User: My target is the copper-carrying electron transfer protein plastocyanin B from Populus nigra, and my binder is an antibody Fv. What site does it face?

Target: VDVLLGADDGSLAFVPSEFSVPAGEKIVFKNNAGFPHNVLFDEDAVPSGVDVSKISMSEEDLLNAKGETFEVALSDKGEYTFYCSPHQGAGMVGKVIVN

Starting design: VH: EVQLVESGGGLVQPGGSLRLSCAASGFDFDRSRMNWVRQAPGKGLEWVGEIKSRARSYTTHYAESVKGRFTISRDDSKNSLYLQMNSLKTEDTAVYYCARLRRPRLGRGLRYRVFDPWGQGTTVTVSS VL: DIVMTQTPLSLSVTPGQPASISCKSSQSVENRFGLIYLNWVLQKPGQSPQRLIYEASIRASGVPDRFSGSGSGTDFTLKISRVEAEDVGVYYCMQQRSLPTFGQGTKLEIK

Predicted structure:
Amino acid sequence: VDVLLGADDGSLAFVPSEFSVPAGEKIVFKNNAGFPHNVLFDEDAVPSGVDVSKISMSEEDLLNAKGETFEVALSDKGEYTFYCSPHQGAGMVGKVIVN
Amino acid sequence: EVQLVESGGGLVQPGGSLRLSCAASGFDFDRSRMNWVRQAPGKGLEWVGEIKSRARSYTTHYAESVKGRFTISRDDSKNSLYLQMNSLKTEDTAVYYCARLRRPRLGRGLRYRVFDPWGQGTTVTVSS
Amino acid sequence: DIVMTQTPLSLSVTPGQPASISCKSSQSVENRFGLIYLNWVLQKPGQSPQRLIYEASIRASGVPDRFSGSGSGTDFTLKISRVEAEDVGVYYCMQQRSLPTFGQGTKLEIK
């Protein structure tokens, strides 16, 4: 599953912002517009037992150029909230359901 | 209703040890970052340390004034937070509060985490 | 550690009059994207601390609109437009840009 960081119109958003994937399927976050961006999973909103440090970028890590990627596979079933740290207050937040 | 109740305070001599507990209810304790904050008699608030949730590997951080002497731990199965205080000094005399660190619910964005709520406090007195 | 300095340390205010508290940090508590890690906390007499203002200017739920916060970078202000008797207590600024630290507190009294 491919997810854009920043919409083509420059909006600070994940595209798509909500989606489902099978457990273990690769998610590719691709830097598109309005960077810098990163991808962190919210520890308050992941399945029980998930360690977000193993699936998140560091808060200091940023994707600064168009086309840079971050890839992750989620093995635990359930609902995950993710966000872009610099733009979280602007609503750059997404949700993935792992089946 | 969300509640935090501290216990285990008391009188202890310098060099002694004491373990404080904080019982949590009314929220998902296992998803919450927890903190200790203290207040010496007639003084202001001083942050003591934090312990993060399981989702952040229970990572701990401490104020320099207590590092190496105090240990924060938690038992998610009992909804309990602990503060082990060793090598106590008279300057550790204070009311000790536990506090939850969480995101307030505002709009569609994510706010950074704030202390909410605070417990009632438990008093530790370190004197000869 | 980021040092938080409050002035004044004590205020005595006639009911209905304004109050203003300054908080200065030894380094910026605002990140490069404009997020401000500055909170105000109130401790009423005999009570535990409670939230008042977050992100420098956002009132916590249940906080009357006579309270307002402002500032950026290293300089912050809490204002009470008309002080009431229930506003008595100690006001702390605190930062969470790094390991949390508090100002010394400002004691507000009614006269």
């Amino acid at each position: 599953v491919d997810v854009l960081l920043g919409a083509d119109d420059g909006s600070l958003a994940f595209v798509p912002s909500e989606f489902s994937v099978p457990a273990g399927e690769k998610i590719v976050f691709k830097n598109n517009a309005g960077f810098p961006h990163n991808v962190l999973f919210d520890e308050d909103a992941v399945p029980s037992g998930v360690d977000v440090s193993k699936i998140s970028m560091s808060e200091e890590d940023l994707l600064n150029a168009k086309g840079e990627t971050f890839e992750v596979a989620l093995s635990d079933k359930g609902e995950y909230t993710f966000y872009c740290s610099p733009h979280q207050g602007a609503g750059m937040v997404g949700k993935v359901i792992v089946n | 209703e969300v509640q935090l109740v501290e216990s285990g305070g008391g009188l202890v001599q310098p060099g002694g040890s004491l373990r404080l507990s904080c019982a949590a209810s009314g929220f998902d304790f296992d998803r919450s970052r927890m903190n200790w904050v203290r207040q010496a008699p007639g003084k202001g608030l001083e942050w003591v340390g934090e312990i993060k949730s399981r989702a952040r590997s229970y990572t701990t951080h401490y104020a320099e004034s207590v590092k190496g002497r105090f240990t924060i731990s938690r038992d998610d199965s009992k909804n309990s937070l602990y503060l082990q205080m060793n090598s106590l000094k008279t300057e550790d005399t204070a009311v000790y509060y536990c506090a939850r660190l969480r995101r307030p619910r505002l709009g569609r964005g994510l706010r950074y985490r704030v202390f909410d709520p605070w417990g009632q406090g438990t008093t530790v007195t370190v004197s000869s | 550690d980021i040092v938080m300095t409050q002035t004044p340390l004590s205020l005595s205010v006639t009911p209905g009059q304004p109050a203003s508290i300054s908080c200065k940090s030894s380094q910026s508590v605002e990140n490069r994207f404009g997020l401000i890690y500055l909170n105000w906390v109130l401790q009423k007499p005999g009570q535990s601390p409670q939230r008042l203002i977050y992100e420098a200017s956002i009132r916590a739920s249940g906080v009357p609109d006579r309270f307002s916060g402002s500032g950026s970078g290293t300089d912050f202000t809490l204002k009470i437009s008309r002080v009431e008797a229930e506003d008595v207590g100690v006001y702390y600024c605190m930062q969470q840009r790094s390991l949390p630290t508090f100002g010394q507190g400002t004691k507000l009294e009614i006269k």

Model: It faces a surface made mostly of loops, including the target's acidic run D42, E43 and D44, the stretch from V46 to V52, and a less charged patch around P36, L62 and P86 to G89. Numbering is sequential along each chain. Structures and binding changes alike come from a model's assessment of each variant's interface, not from measurement.

User: Should I prioritize heavy-chain R54Q+S57K with light-chain F33W when choosing which binders to make?

Model: Yes, predicted binding rises, and this becomes the template, the design that further substitutions build on. Heavy-chain Q54 hydrogen-bonds to the backbone of target G49, where arginine only rested. Heavy-chain K57 replaces serine's hydrogen bond to target D51 with a salt bridge. The larger light-chain W33 keeps target P36 and P86 and also reaches L62. Any of the three could contribute.

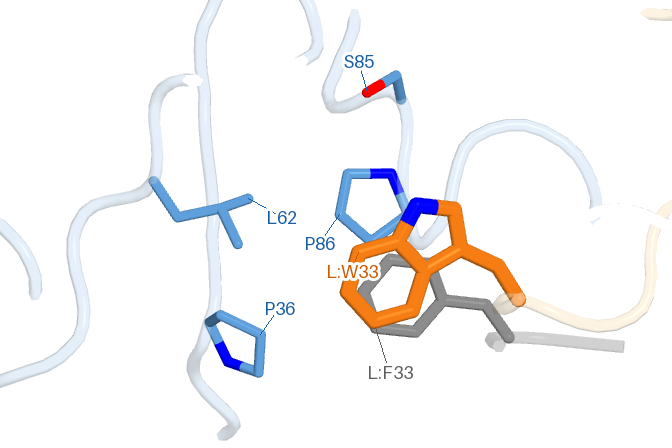
Light-chain F33W is shown with the old side chain in gray, the new one in orange, and target P36, L62, S85 and P86 in blue. The close-ups each come from a single predicted structure, whose polar contacts are dashed; a bond that most other predictions lack is treated as absent in the text.

User: Does light-chain W33F alone make this binder stickier?

Model: No, it is predicted to be less sticky, so W33 stays. Both rings touch target P36, L62 and P86 here, so the partners alone don't explain the drop. Tryptophan's broader ring may cover this nonpolar patch more fully.

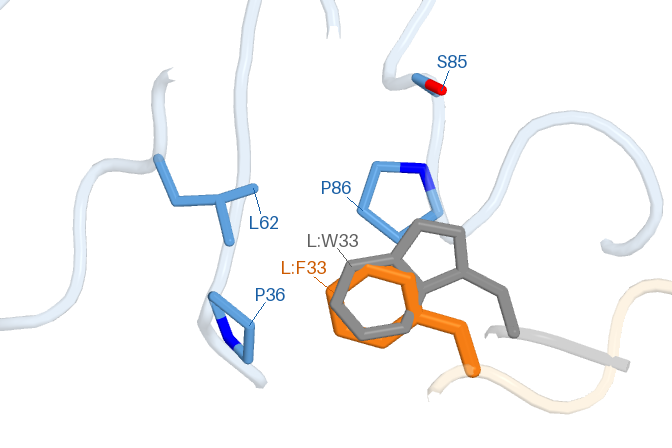
Light-chain W33F is shown beside target P36, L62, S85 and P86.

User: Is the effect of heavy-chain R108I on affinity positive, negative, or null?

Model: About null in the prediction, and the template keeps R108. Either side chain at this CDR-H3 position only grazes target G89 and A90, which suggests its charge matters little.

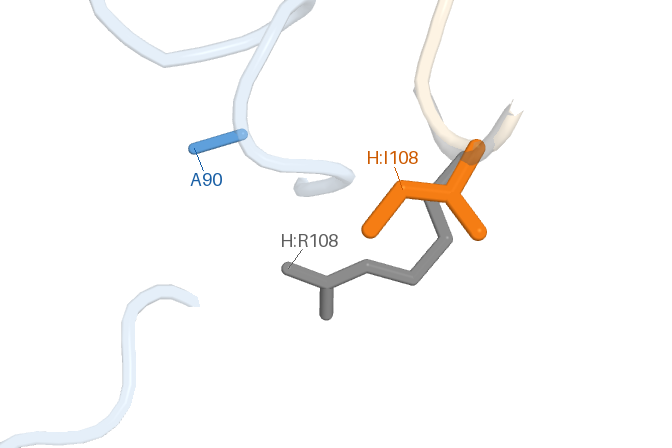
Heavy-chain R108I is shown near target A90.

User: Could heavy-chain R103N cost the binder some of its grip?

Model: Yes, the modelled grip loosens sharply, so R103 stays. In the template, this CDR-H3 arginine forms salt bridges with target D42 and D44. Asparagine is shorter and neutral, so it probably cannot replace that pairing, though the variant has no reliable placement to inspect.

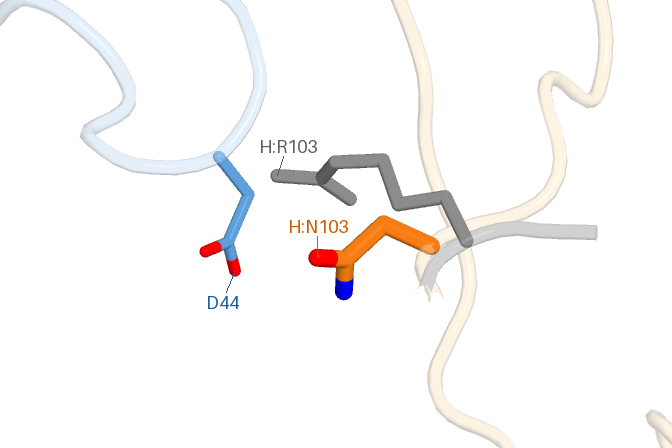
Heavy-chain R103N is shown near target D44, with the old binder laid onto the new pose.

User: Should I prioritize heavy-chain R31K+Y112L with light-chain L35Y?

Model: Yes, predicted binding rises greatly, and all three enter the template. Light-chain L35 in CDR-L1 has no steady contact, whereas tyrosine lies against target P86, Q88 and G89 and hydrogen-bonds to their backbone. Heavy-chain K31 keeps arginine's contacts with target D44 and the V46 backbone, and heavy-chain position 112 has no steady partner either way. The tyrosine is the likeliest contributor, but this round doesn't isolate it.

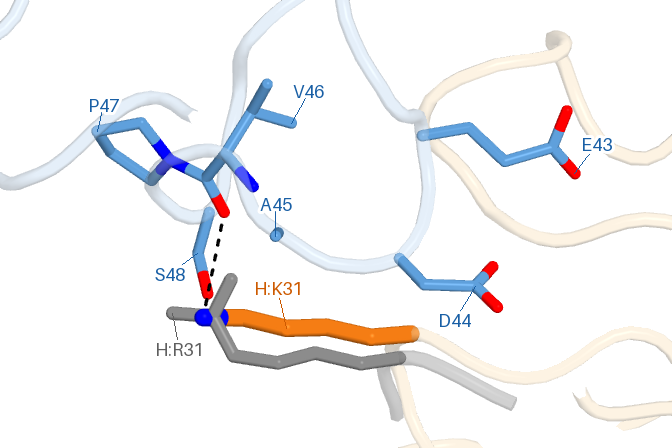
Heavy-chain R31K is shown beside the target stretch from E43 to S48.

User: Does heavy-chain Q54K+K57S with light-chain Y35F make it stickier?

Model: No, it is computed to be less sticky, and the template stands. Lacking the hydroxyl, light-chain F35 still touches target Q88 and G89 but loses the backbone hydrogen bonds. Heavy-chain K54 loses the hydrogen bond to target G49, while heavy-chain S57 trades packing against target D51 for a hydrogen bond. The lost backbone bonds are a plausible cause.

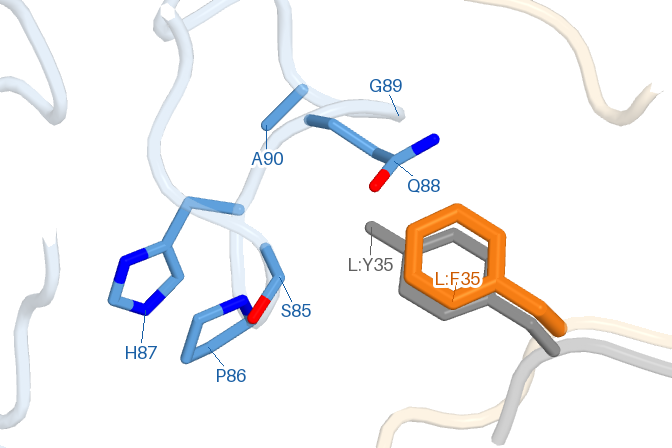
Light-chain Y35F is shown beside the target stretch from S85 to A90.

User: Is the effect of heavy-chain L101R+R108I+R113Y positive, negative, or null?

Model: Null, with predicted affinity about level, so none is carried forward. Heavy-chain R113 forms salt bridges with target E43 and D44, while tyrosine touches and hydrogen-bonds to D44. Heavy-chain I108 settles against target G91, and heavy-chain position 101 makes no steady contact before or after. The new contacts may offset the lost salt bridges.

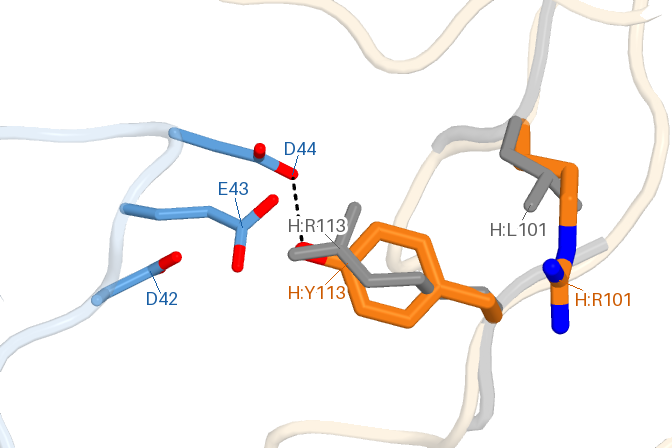
Heavy-chain R113Y and L101R are shown with target D42, E43 and D44.

User: Could heavy-chain K52R cost some grip?

Model: No, the predicted grip tightens, and R52 joins the template. Lysine at this CDR-H2 position has no steady partner, but arginine forms a salt bridge with target E43. Its longer reach and broad charged tip probably suit that carboxylate, even though a few contacts elsewhere drop away.

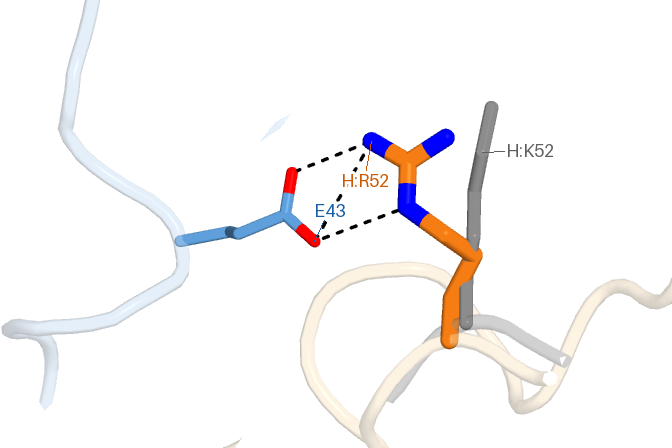
Heavy-chain K52R is shown beside target E43.

User: Should I prioritize heavy-chain R52K+S53Y+A55Y?

Model: No, deprioritize it and keep the template; predicted binding falls steeply. Heavy-chain A55 sits against target E43 and pairs backbone to backbone with V52, whereas tyrosine loses both and lies on target S48 and G49. Heavy-chain K52 still bridges to target E43, and heavy-chain Y53 gains hydrogen bonds to target E43 and D44. Even so, neighbouring residues lose contacts with target G49, D51 and V52, suggesting that the bulky rings push CDR-H2 out of its close fit.

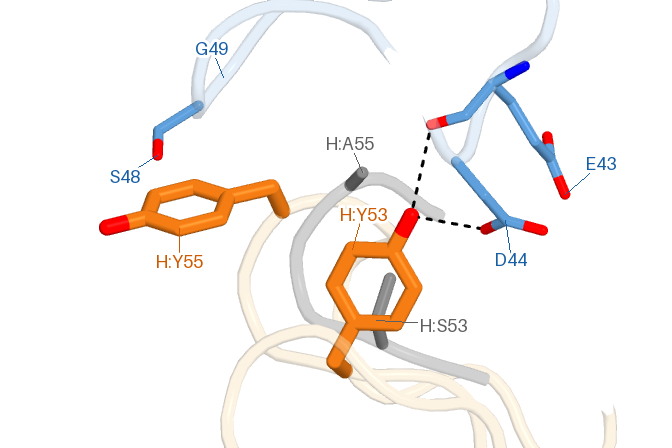
Heavy-chain A55Y and S53Y are shown with target E43, D44, S48 and G49, with the old binder laid onto the new pose.

User: Does heavy-chain K31R+Q54R+G109A make it stickier?

Model: No, it is modelled as much less sticky, and the template is unchanged. On the heavy chain, R31 adds contact with target D44, R54 loses the hydrogen bond to target G49, and A109 presses on target G89, which glycine only brushed. Heavy-chain R103 also loses its salt bridge to target D42, and heavy-chain L110 a hydrogen bond to target Q88. The added methyl may shift CDR-H3, but its effect isn't isolated.

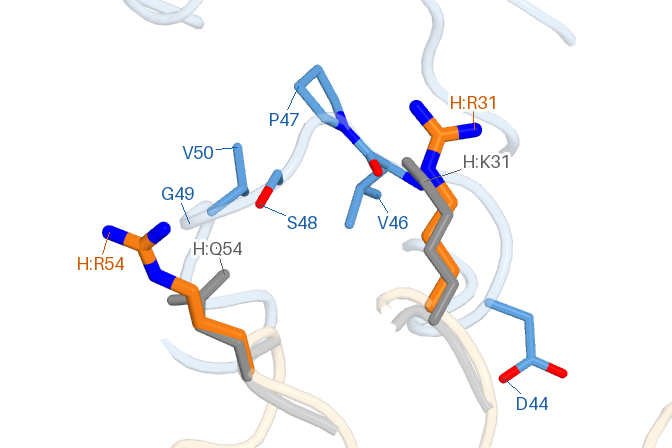
Heavy-chain K31R and Q54R are shown with target D44 and V46 to V50.

User: What is the effect of heavy-chain K31R+Q54K with light-chain W33F on affinity?

Model: Negative, by prediction, so the template stays. Light-chain F33 touches target S85 and P86 but gives up tryptophan's contacts with P36 and L62. Heavy-chain K54 loses the hydrogen bond to target G49, while heavy-chain R31 again adds target D44. The decline agrees with the earlier result for W33F alone.

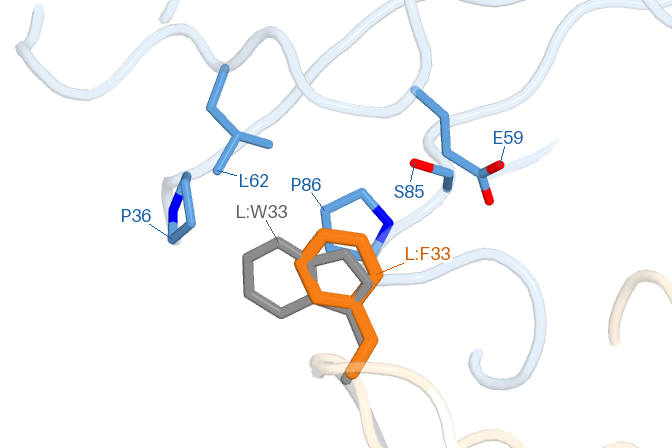
Light-chain W33F is shown with target P36, E59, L62, S85 and P86.

User: Could heavy-chain Q54R by itself cost some grip?

Model: No, the computed grip stays about as before, and the template keeps Q54. Arginine still rests on target G49 without the hydrogen bond, so that bond appears dispensable. Heavy-chain K57 gains a salt bridge to target D51 as heavy-chain R56 loses one to target E43. Q54R alone therefore doesn't account for the steep fall with heavy-chain K31R+Q54R+G109A.

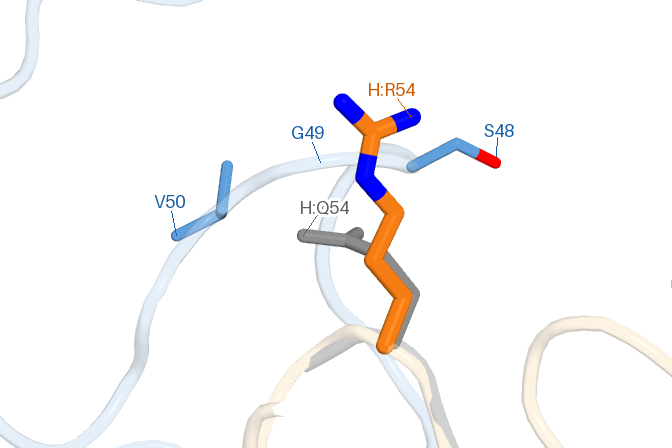
Heavy-chain Q54R is shown beside target S48, G49 and V50.

User: Should I prioritize heavy-chain R56H+L110W with light-chain Y35H?

Model: No, expected binding falls a long way, and none is kept. In the template, heavy-chain R56 bridges to target E43 and touches V52, heavy-chain L110 lies on target Y83 and bonds through its backbone to Q88, and light-chain Y35 holds target P86, Q88 and G89. The variant cannot be placed with confidence, so it is unclear which change does the damage.

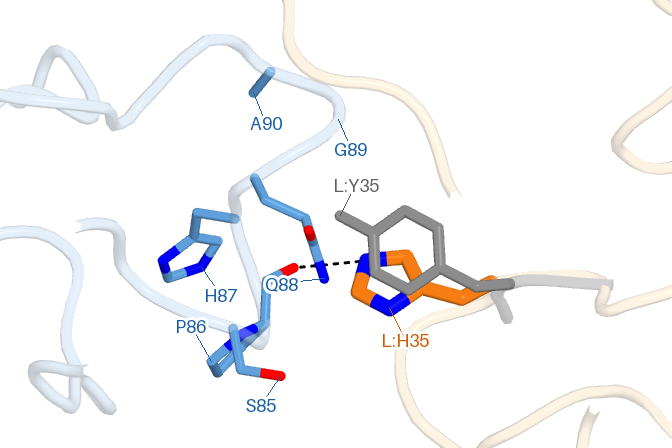
Light-chain Y35H is shown beside the target stretch from S85 to A90.

User: Does heavy-chain R103H with light-chain R32H+W33F make it stickier?

Model: No, it is predicted to be far less sticky, so the template holds. Heavy-chain R103 pairs with target D42, light-chain W33 covers the nonpolar patch, and light-chain R32 only skims target L62. The new contacts are too uncertain to read. Histidine is short and mostly neutral, so lost charge pairing is a reasonable suspect, as with R103N, and W33F may add to it.

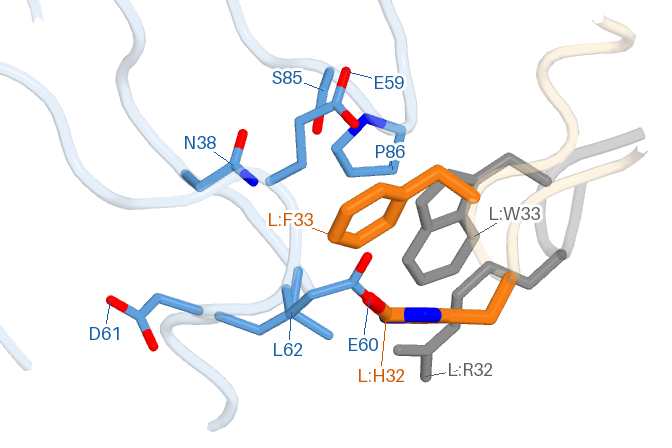
Light-chain W33F and R32H are shown with target N38, E59 to L62, S85 and P86.

User: Is the effect of heavy-chain Q54T positive, negative, or null?

Model: Null, with modelled affinity about the same, so Q54 remains. Threonine keeps the hydrogen bond to the backbone of target G49 but not the packing. Together with Q54R, this suggests a tolerant position.

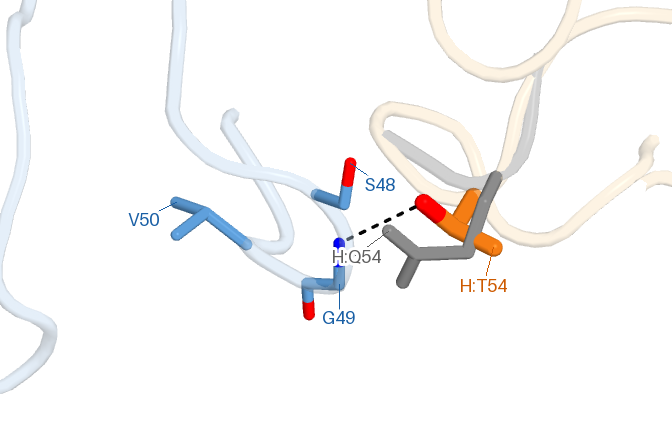
Heavy-chain Q54T is shown beside target S48, G49 and V50.

User: Which design comes out best overall?

Model: The template carrying heavy-chain R31K+K52R+R54Q+S57K+Y112L and light-chain F33W+L35Y. It is predicted to bind far better than the starting design, with a confidently modelled interface.

Final design: VH: EVQLVESGGGLVQPGGSLRLSCAASGFDFDKSRMNWVRQAPGKGLEWVGEIRSQARKYTTHYAESVKGRFTISRDDSKNSLYLQMNSLKTEDTAVYYCARLRRPRLGRGLRLRVFDPWGQGTTVTVSS VL: DIVMTQTPLSLSVTPGQPASISCKSSQSVENRWGYIYLNWVLQKPGQSPQRLIYEASIRASGVPDRFSGSGSGTDFTLKISRVEAEDVGVYYCMQQRSLPTFGQGTKLEIK

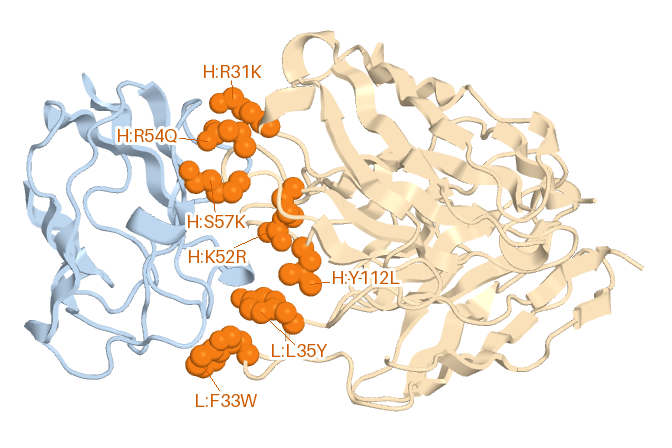
The whole final complex is shown with the target in pale blue, the binder in pale orange, and side chains that differ from the start as orange spheres.

User: What does this target want from a binder?

Model: The predictions favor long, positive side chains facing target D42 to D44. Arginines at heavy-chain 103 and 52 have the clearest support, each from a single substitution. Heavy-chain R33, R56 and R113 also pair with this acidic run, although R113 proves replaceable in one combination.

Around target P86, they favor large aromatics: tryptophan at light-chain 33 to cover the nonpolar patch, and probably tyrosine at light-chain 35, whose hydroxyl can bond to exposed backbone. Heavy-chain K31, A55 and L110 add hydrogen bonds to the target's backbone, while heavy-chain 54 and 108 tolerate the single substitutions tried.

They disfavor short, neutral residues at heavy-chain 103 and phenylalanine at light-chain 33. With less certainty, since these substitutions come in groups, they also disfavor bulky rings at heavy-chain 53 and 55, enlarging heavy-chain G109, and replacing heavy-chain R56, heavy-chain L110 or light-chain Y35.